# Side-chain replacements in a nanobody against a DUF503 protein

The target is a DUF503 domain-containing protein from a Clostridiales bacterium.

Target sequence: MMHLLVVTASLRAPWCTSLKDKRSVVKPLVQKIRQQFNVSANESGHQDSHTMMEITIAGLSFDTASGDSLNEALYGFIQRNTQAEIIAWDAEYR

Starting nanobody, numbered sequentially along the chain: QVQLVESGGGLVQVGGSLRLSCVVSGSIFRLSSMGWYRQAPGKRREMVADIGFLGTTKYAGSVKGRFTISRDNAKKTSYLQMNNVKPEDTGVYYCRLLRRGEYWGQGTQVTVSS

Here is the predicted structure of the unmutated complex.
């Protein structure tokens, strides 16, 4: 049975002082996620905030073991590929 | 109901070691990252270390190489091993579940003395 992993990640970039600054953080990160993983990924919240961003990621997995591995890989990848701090990470299977 | 309880804080001499523990009670634990933060008097709470569900770690630069975060998922516990402590490590240490909402412990004091 296929499993759908859904991750909602909230990040904060306190150095950003404009929406333009934030977009320069969030847009490249979303593109890197799409390039590295076979997942759907979009900014999904905090669009009006200068410093906060929310990214929702969805990916299919063959089983929960591979889904857990995908979750951990996403977490580590985001940590390494942005200066923004992850402030919330909500993962579930749907 | 989720509770986080820190323990292991106290007085430690410069260059010494201390081990902090954080036990999570309640049902919200699956796929959660755990973290340790600290707050010195007059300063903002800052991230010290973080560990993902399967063990991916991250450290603040000021503690890298001196502190080690680990977790025991069966016991729902995170550990922070503090080695070679410095005066700037003094502060209240909080554990956290990295989930939407405010999932913090009440904190444990660490005081580094010369």
């Amino acid at each position: 049975m296929m499993h759908l992993l859904v991750v909602t990640a909230s990040l904060r970039a306190p150095w950003c002082t404009s929406l333009k600054d934030k977009r320069s953080v969030v847009k490249p990160l979303v593109q890197k996620i799409r390039q590295q993983f076979n997942v759907s990924a979009n900014e999904s919240g905090h669009q009006d905030s200068h410093t906060m961003m929310e990214i929702t990621i969805a990916g299919l997995s063959f089983d929960t073991a591979s889904g857990d591995s995908l979750n951990e890989a996403l977490y580590g990848f985001i940590q390494r590929n942005t200066q923004a701090e992850i402030i919330a990470w909500d993962a579930e299977y749907r | 109901q989720v509770q986080l309880v820190e323990s292991g804080g106290g007085l430690v001499q410069v260059g010494g070691s201390l081990r902090l523990s954080c036990v999570v009670s309640g049902s919200i634990f699956r796929l959660s990252s755990m973290g340790w933060y600290r707050q010195a008097p007059g300063k903002r709470r800052e991230m010290v270390a973080d560990i993902g569900f399967l063990g991916t770690t991250k450290y603040a630069g000021s503690v890298k190489g001196r502190f080690t975060i680990s977790r025991d998922n069966a016991k729902k516990t995170s550990y922070l091993q503090m080695n070679n402590v410095k005066p700037e490590d003094t502060g209240v240490y909080y554990c956290r579940l990295l989930r939407r909402g405010e999932y913090w412990g009440q904190g444990t004091q660490v005081t580094v003395s010369s």

All structures and outcomes here are computed predictions rather than measurements, and real binding may differ.

## 1. G52A

G52A, in CDR2, is predicted to stabilize the complex, and this design becomes the reference. Glycine only grazes target E72, whereas alanine rests against target Y75. The added methyl group probably fills a small gap beside this helix, outweighing some packing lost by binder D50 and L98.

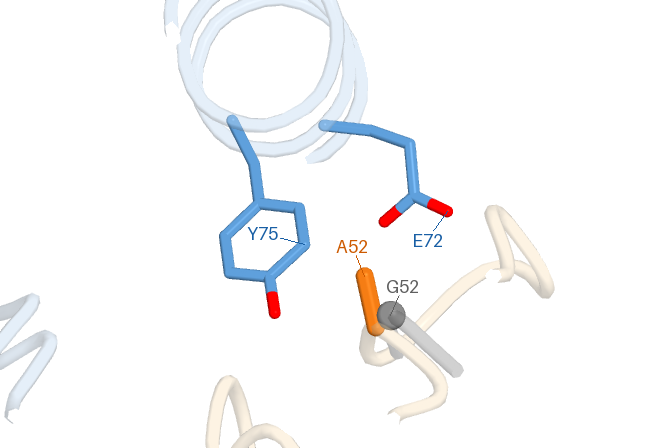
G52A beside target E72 and Y75, with the old side chain gray, the new one orange and target residues blue. Here and below, any dashes link polar atoms that lie close in one sampled model; the description keeps to bonds found in a majority of the models.

## 2. I28N

With I28N in CDR1, the design scores below the reference and is dropped. Neither residue contacts the target steadily. Binder F53 gains packing while T56 and K58 lose some, but these shifts offer no clear explanation.

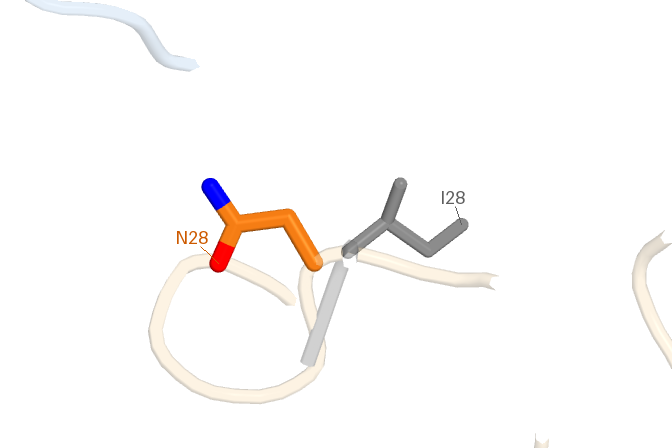
I28N, with no target residue near enough to draw.

## 3. L31V

L31V, also in CDR1, is predicted to destabilize the complex greatly and is discarded. Leucine lies against target D68, A91 and Y93, which the shorter valine may be unable to span. The variant cannot be placed reliably, so its contacts are unknown.

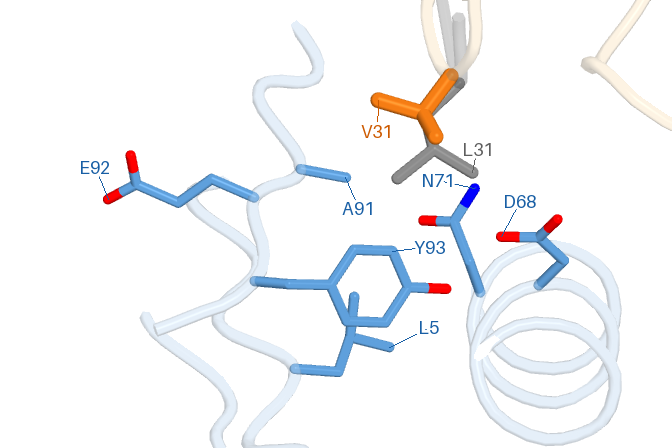
L31V near target D68, A91 and Y93.

## 4. T56A

The CDR2 replacement T56A scores far below the reference, which stands. Threonine packs against target E72 and hydrogen-bonds to it through both backbone and side chain. Losing the hydroxyl may be why no dependable binding arrangement emerges in this sequence background.

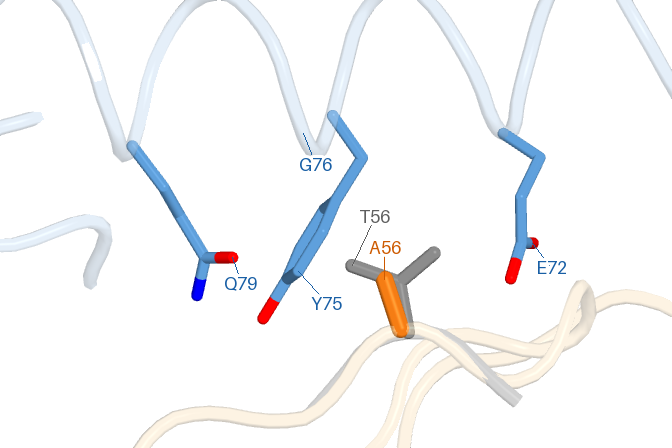
T56A overlaid on the earlier pose, near target E72, Y75 and Q79.

## 5. D50V

D50V, in CDR2, is predicted to destabilize the complex severely and is not kept. Aspartate only brushes target Y75 in the reference, yet valine leaves the binder's placement uncertain. So slight a contact does not explain the loss, although a branched, nonpolar group may be a poor neighbor for the tyrosine hydroxyl.

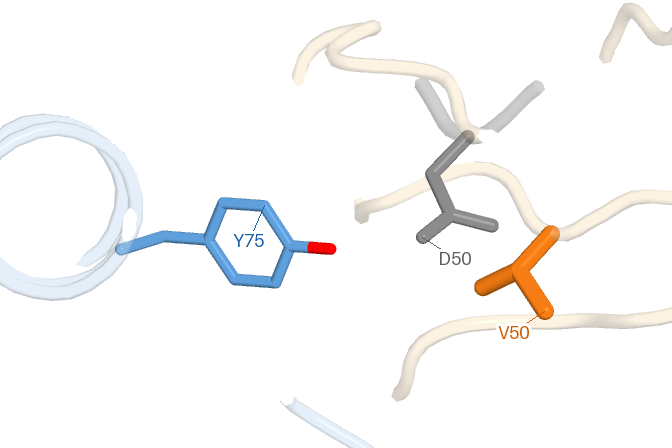
D50V beside target Y75.

## 6. R99Y

With R99Y in CDR3, the design scores above the reference and succeeds it. Arginine's salt bridge to target D90 gives way to a glancing contact with target W89. Elsewhere, binder R96 and L98 lose hydrogen bonds to that strand, while binder S33 and D50 gain them to target Y75 and Q79, respectively. The benefit may therefore be indirect, arising from a better fit against the helix.

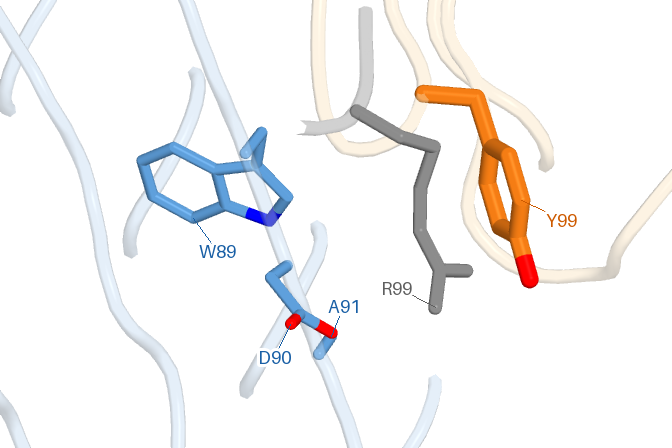
R99Y near target W89, D90 and A91.

## 7. R30G, L31F, R96G and R100N

Combining R30G and L31F in CDR1 with R96G and R100N in CDR3 puts the design far below the reference, and it is set aside. Binder R30 and R100 form salt bridges with target D68 and D90, respectively. Binder L31 also leans on D68, and R96 hydrogen-bonds to the backbone of target I86. Removing so much positive charge opposite an acidic surface plausibly hurts, but the variant has no reliable pose and no single replacement can be blamed.

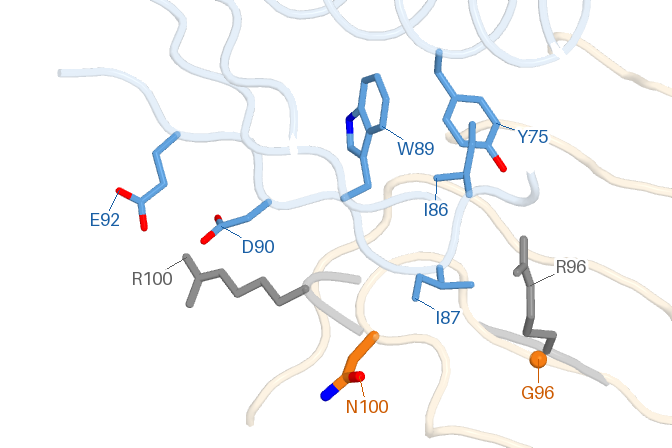
R100N and R96G overlaid on the earlier pose, near target I86, W89 and D90.

## 8. E102Q

E102Q, in CDR3, scores about level with the reference and is not adopted. Both residues pack against target I87, suggesting that charge matters little here. A backbone hydrogen bond with target W89 passes from binder R100 to Y99.

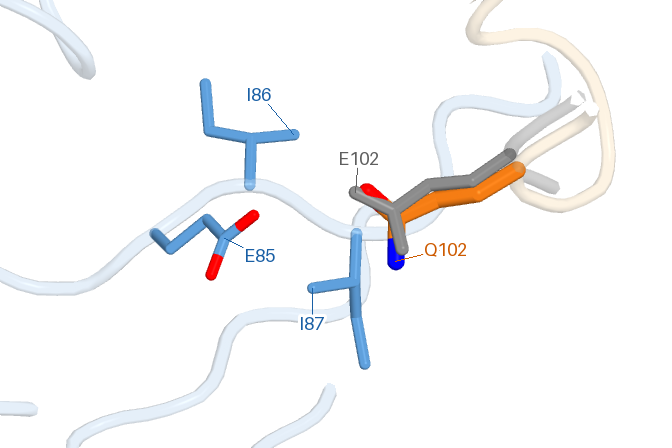
E102Q beside target E85, I86 and I87.

## 9. A52P

A52P, in CDR2, is predicted to destabilize the complex sharply, so alanine stays. It nestles against target E72 and Y75, whereas the proline variant finds no convincing placement. Proline restricts the backbone and lacks an amide hydrogen, either of which could distort this loop.

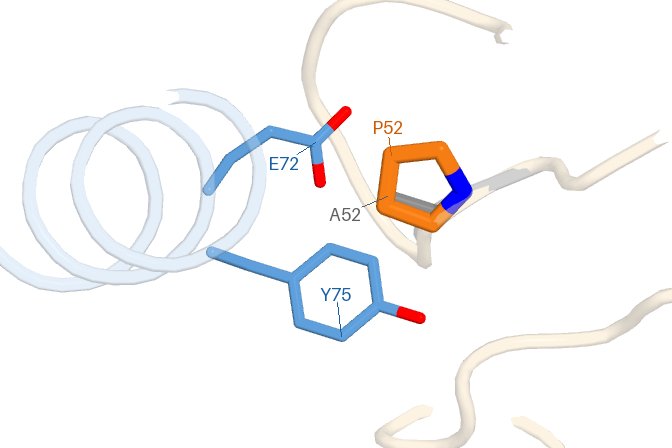
A52P overlaid on the earlier pose, beside target E72 and Y75.

## 10. G55K

G55K, in CDR2, leaves predicted stability essentially unchanged, and the reference keeps glycine. Both residues hydrogen-bond to target E72 through the backbone. Lysine forms no salt bridge, so its charge apparently adds little.

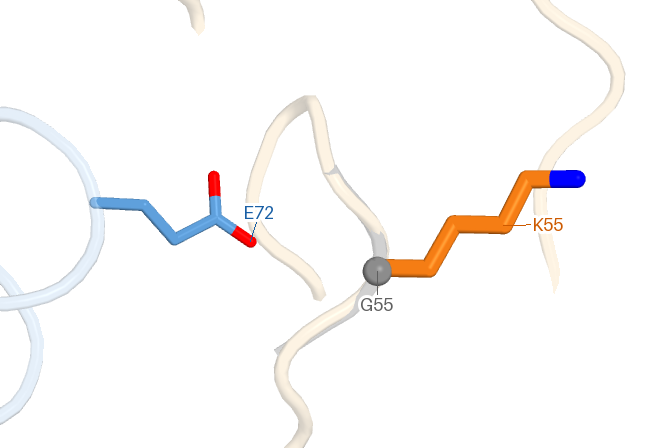
G55K beside target E72.

## 11. L98G

The CDR3 replacement L98G scores far below the reference and is rejected. Leucine sits between target Y75 on the helix and I86, I87, A88 and W89 on the strand. Glycine presumably leaves this largely hydrophobic patch unfilled, and the model no longer settles on a binding mode.

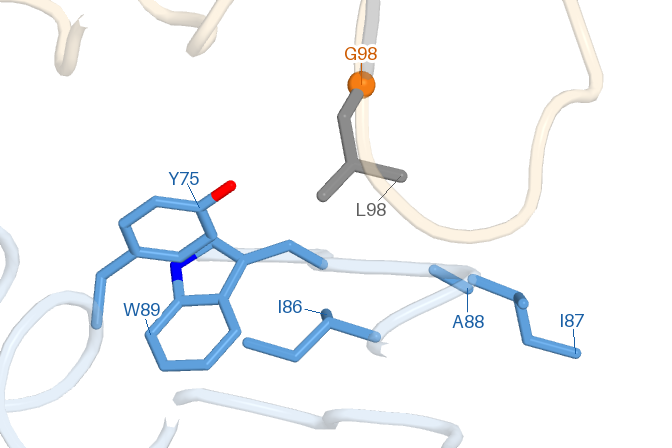
L98G overlaid on the earlier pose, among target Y75 and I86 to W89.

## 12. D50K, A52T, L54E and K58R

Together, the CDR2 replacements D50K, A52T, L54E and K58R are predicted to destabilize the complex greatly, and none is retained. In the reference, binder D50 hydrogen-bonds to target Y75 and Q79, A52 and K58 touch the same helix, and L54 covers target D68 and E72. Glutamate at 54 could repel those acids, and lysine at 50 could disrupt the hydrogen bonds. The variant's pose is uncertain, however, and the effects cannot be separated.

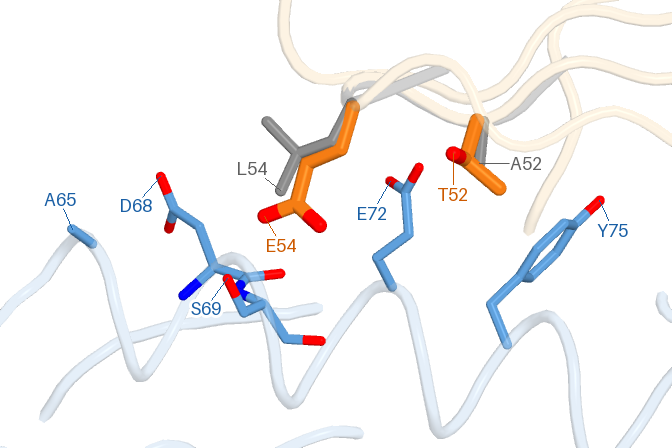
L54E and A52T overlaid on the earlier pose, near target D68, E72 and Y75.

## 13. R30Y

With R30Y in CDR1, the design scores far below the reference and is abandoned. Neutral tyrosine cannot reproduce arginine's salt bridge to target D68, which may explain why no trustworthy pose is found.

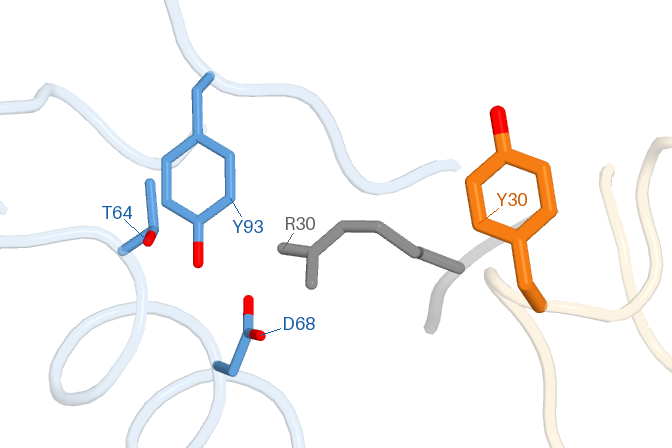
R30Y overlaid on the earlier pose, near target T64, D68 and Y93.

## 14. D50T

D50T, in CDR2, is predicted to destabilize the complex, so aspartate remains. Threonine preserves the hydrogen bond to target Q79 but loses both bonding and packing with target Y75, which also slips away from binder A52. Partial retention of polar contacts may explain why the penalty is milder than with valine.

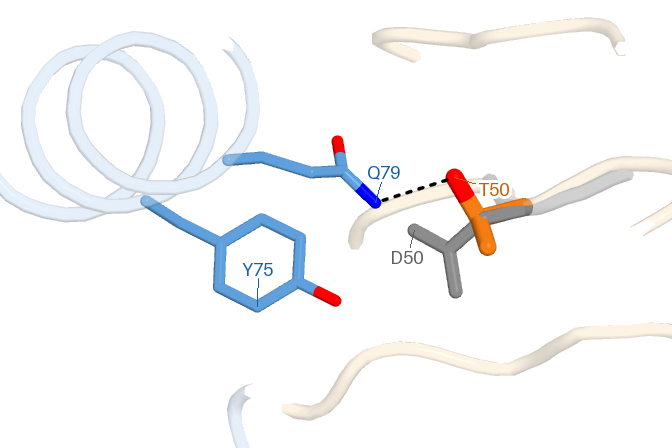
D50T beside target Y75 and Q79.

## 15. K58L

K58L, in CDR2, scores above the reference and is carried forward. Leucine still packs against target Q79, though without lysine's hydrogen bond to its backbone, so a nonpolar contact seems sufficient. Binder E102 also gains a salt bridge to target R12 and a backbone hydrogen bond with target I87, which may contribute.

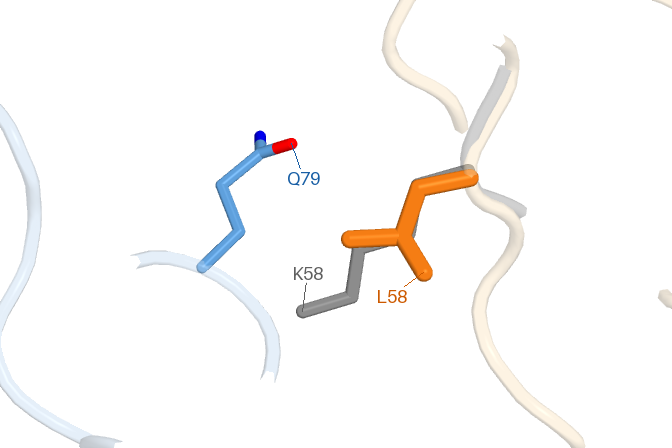
K58L beside target Q79.

## 16. I28N, S33M, T56A and E102Q

I28N and S33M in CDR1, T56A in CDR2 and E102Q in CDR3 are jointly predicted to stabilize the complex, giving a new reference. Position 28 still has no steady contact. M33 and A56 give up hydrogen bonds but keep packing against target Y75 and E72, respectively. Q102 holds on to target I87 without the salt bridge to R12, while framework residue R45 of the binder gains one to target E85.

Individually, in earlier backgrounds, I28N scores lower, T56A far lower and E102Q about level. Methionine's flexible, nonpolar chain may suit the ring of target Y75, but S33M is never tested alone, and the intervening R99Y and K58L could also alter what is tolerated.

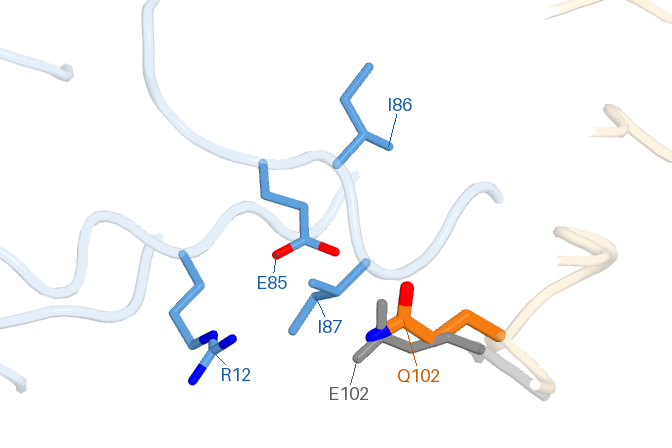
E102Q near target R12, E85, I86 and I87.

## 17. G101S

G101S, in CDR3, scores about the same as the reference and is not taken up. Either residue merely skims target I87 and A88, so the added hydroxyl appears to find no partner on the target.

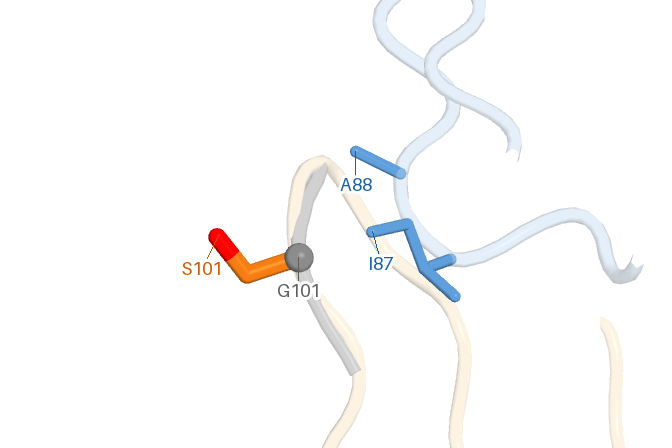
G101S beside target I87 and A88.

## What the predictions favor

Design 16 is the best overall and scores far above the starting nanobody, with a confidently predicted interface. It carries I28N, S33M, G52A, T56A, K58L, R99Y and E102Q.

Final sequence: QVQLVESGGGLVQVGGSLRLSCVVSGSNFRLSMMGWYRQAPGKRREMVADIAFLGATLYAGSVKGRFTISRDNAKKTSYLQMNNVKPEDTGVYYCRLLYRGQYWGQGTQVTVSS

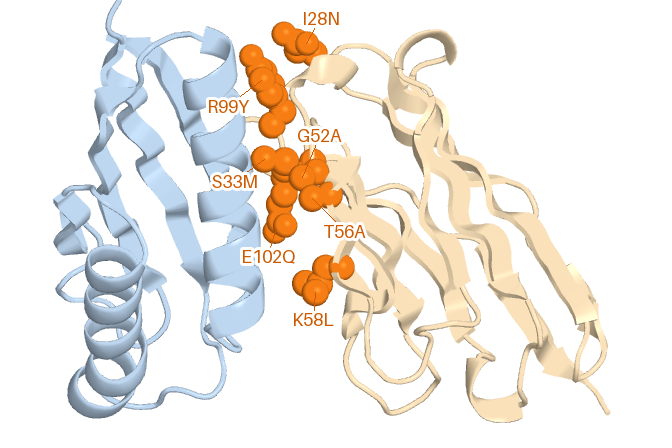
The final complex, with the target pale blue, the binder pale orange and side chains that differ from the start as orange spheres.

The predictions favor a binder that surrounds target Y75 and grips both its helix and the neighboring strand. Along the helix, this means a small alanine at binder position 52, a hydrogen-bonding aspartate at 50, and nonpolar packing from M33, F53, L54 and L58, with the CDR2 backbone bonding to target E72. Along the strand, hydrophobic L98 of the binder bridges to the helix, R96 and Q102 bond to the target backbone, and R100 pairs with target D90.

The predictions disfavor proline at binder position 52, glycine at 98, valine or threonine at 50, and the combinations that strip arginines or rearrange CDR2 charges. Binder R30 and L31 are safest retained, although neither contacts the target steadily in the final model. Alanine at 56 is tolerated only in the later combination, so a replacement is best judged in the sequence that will carry it.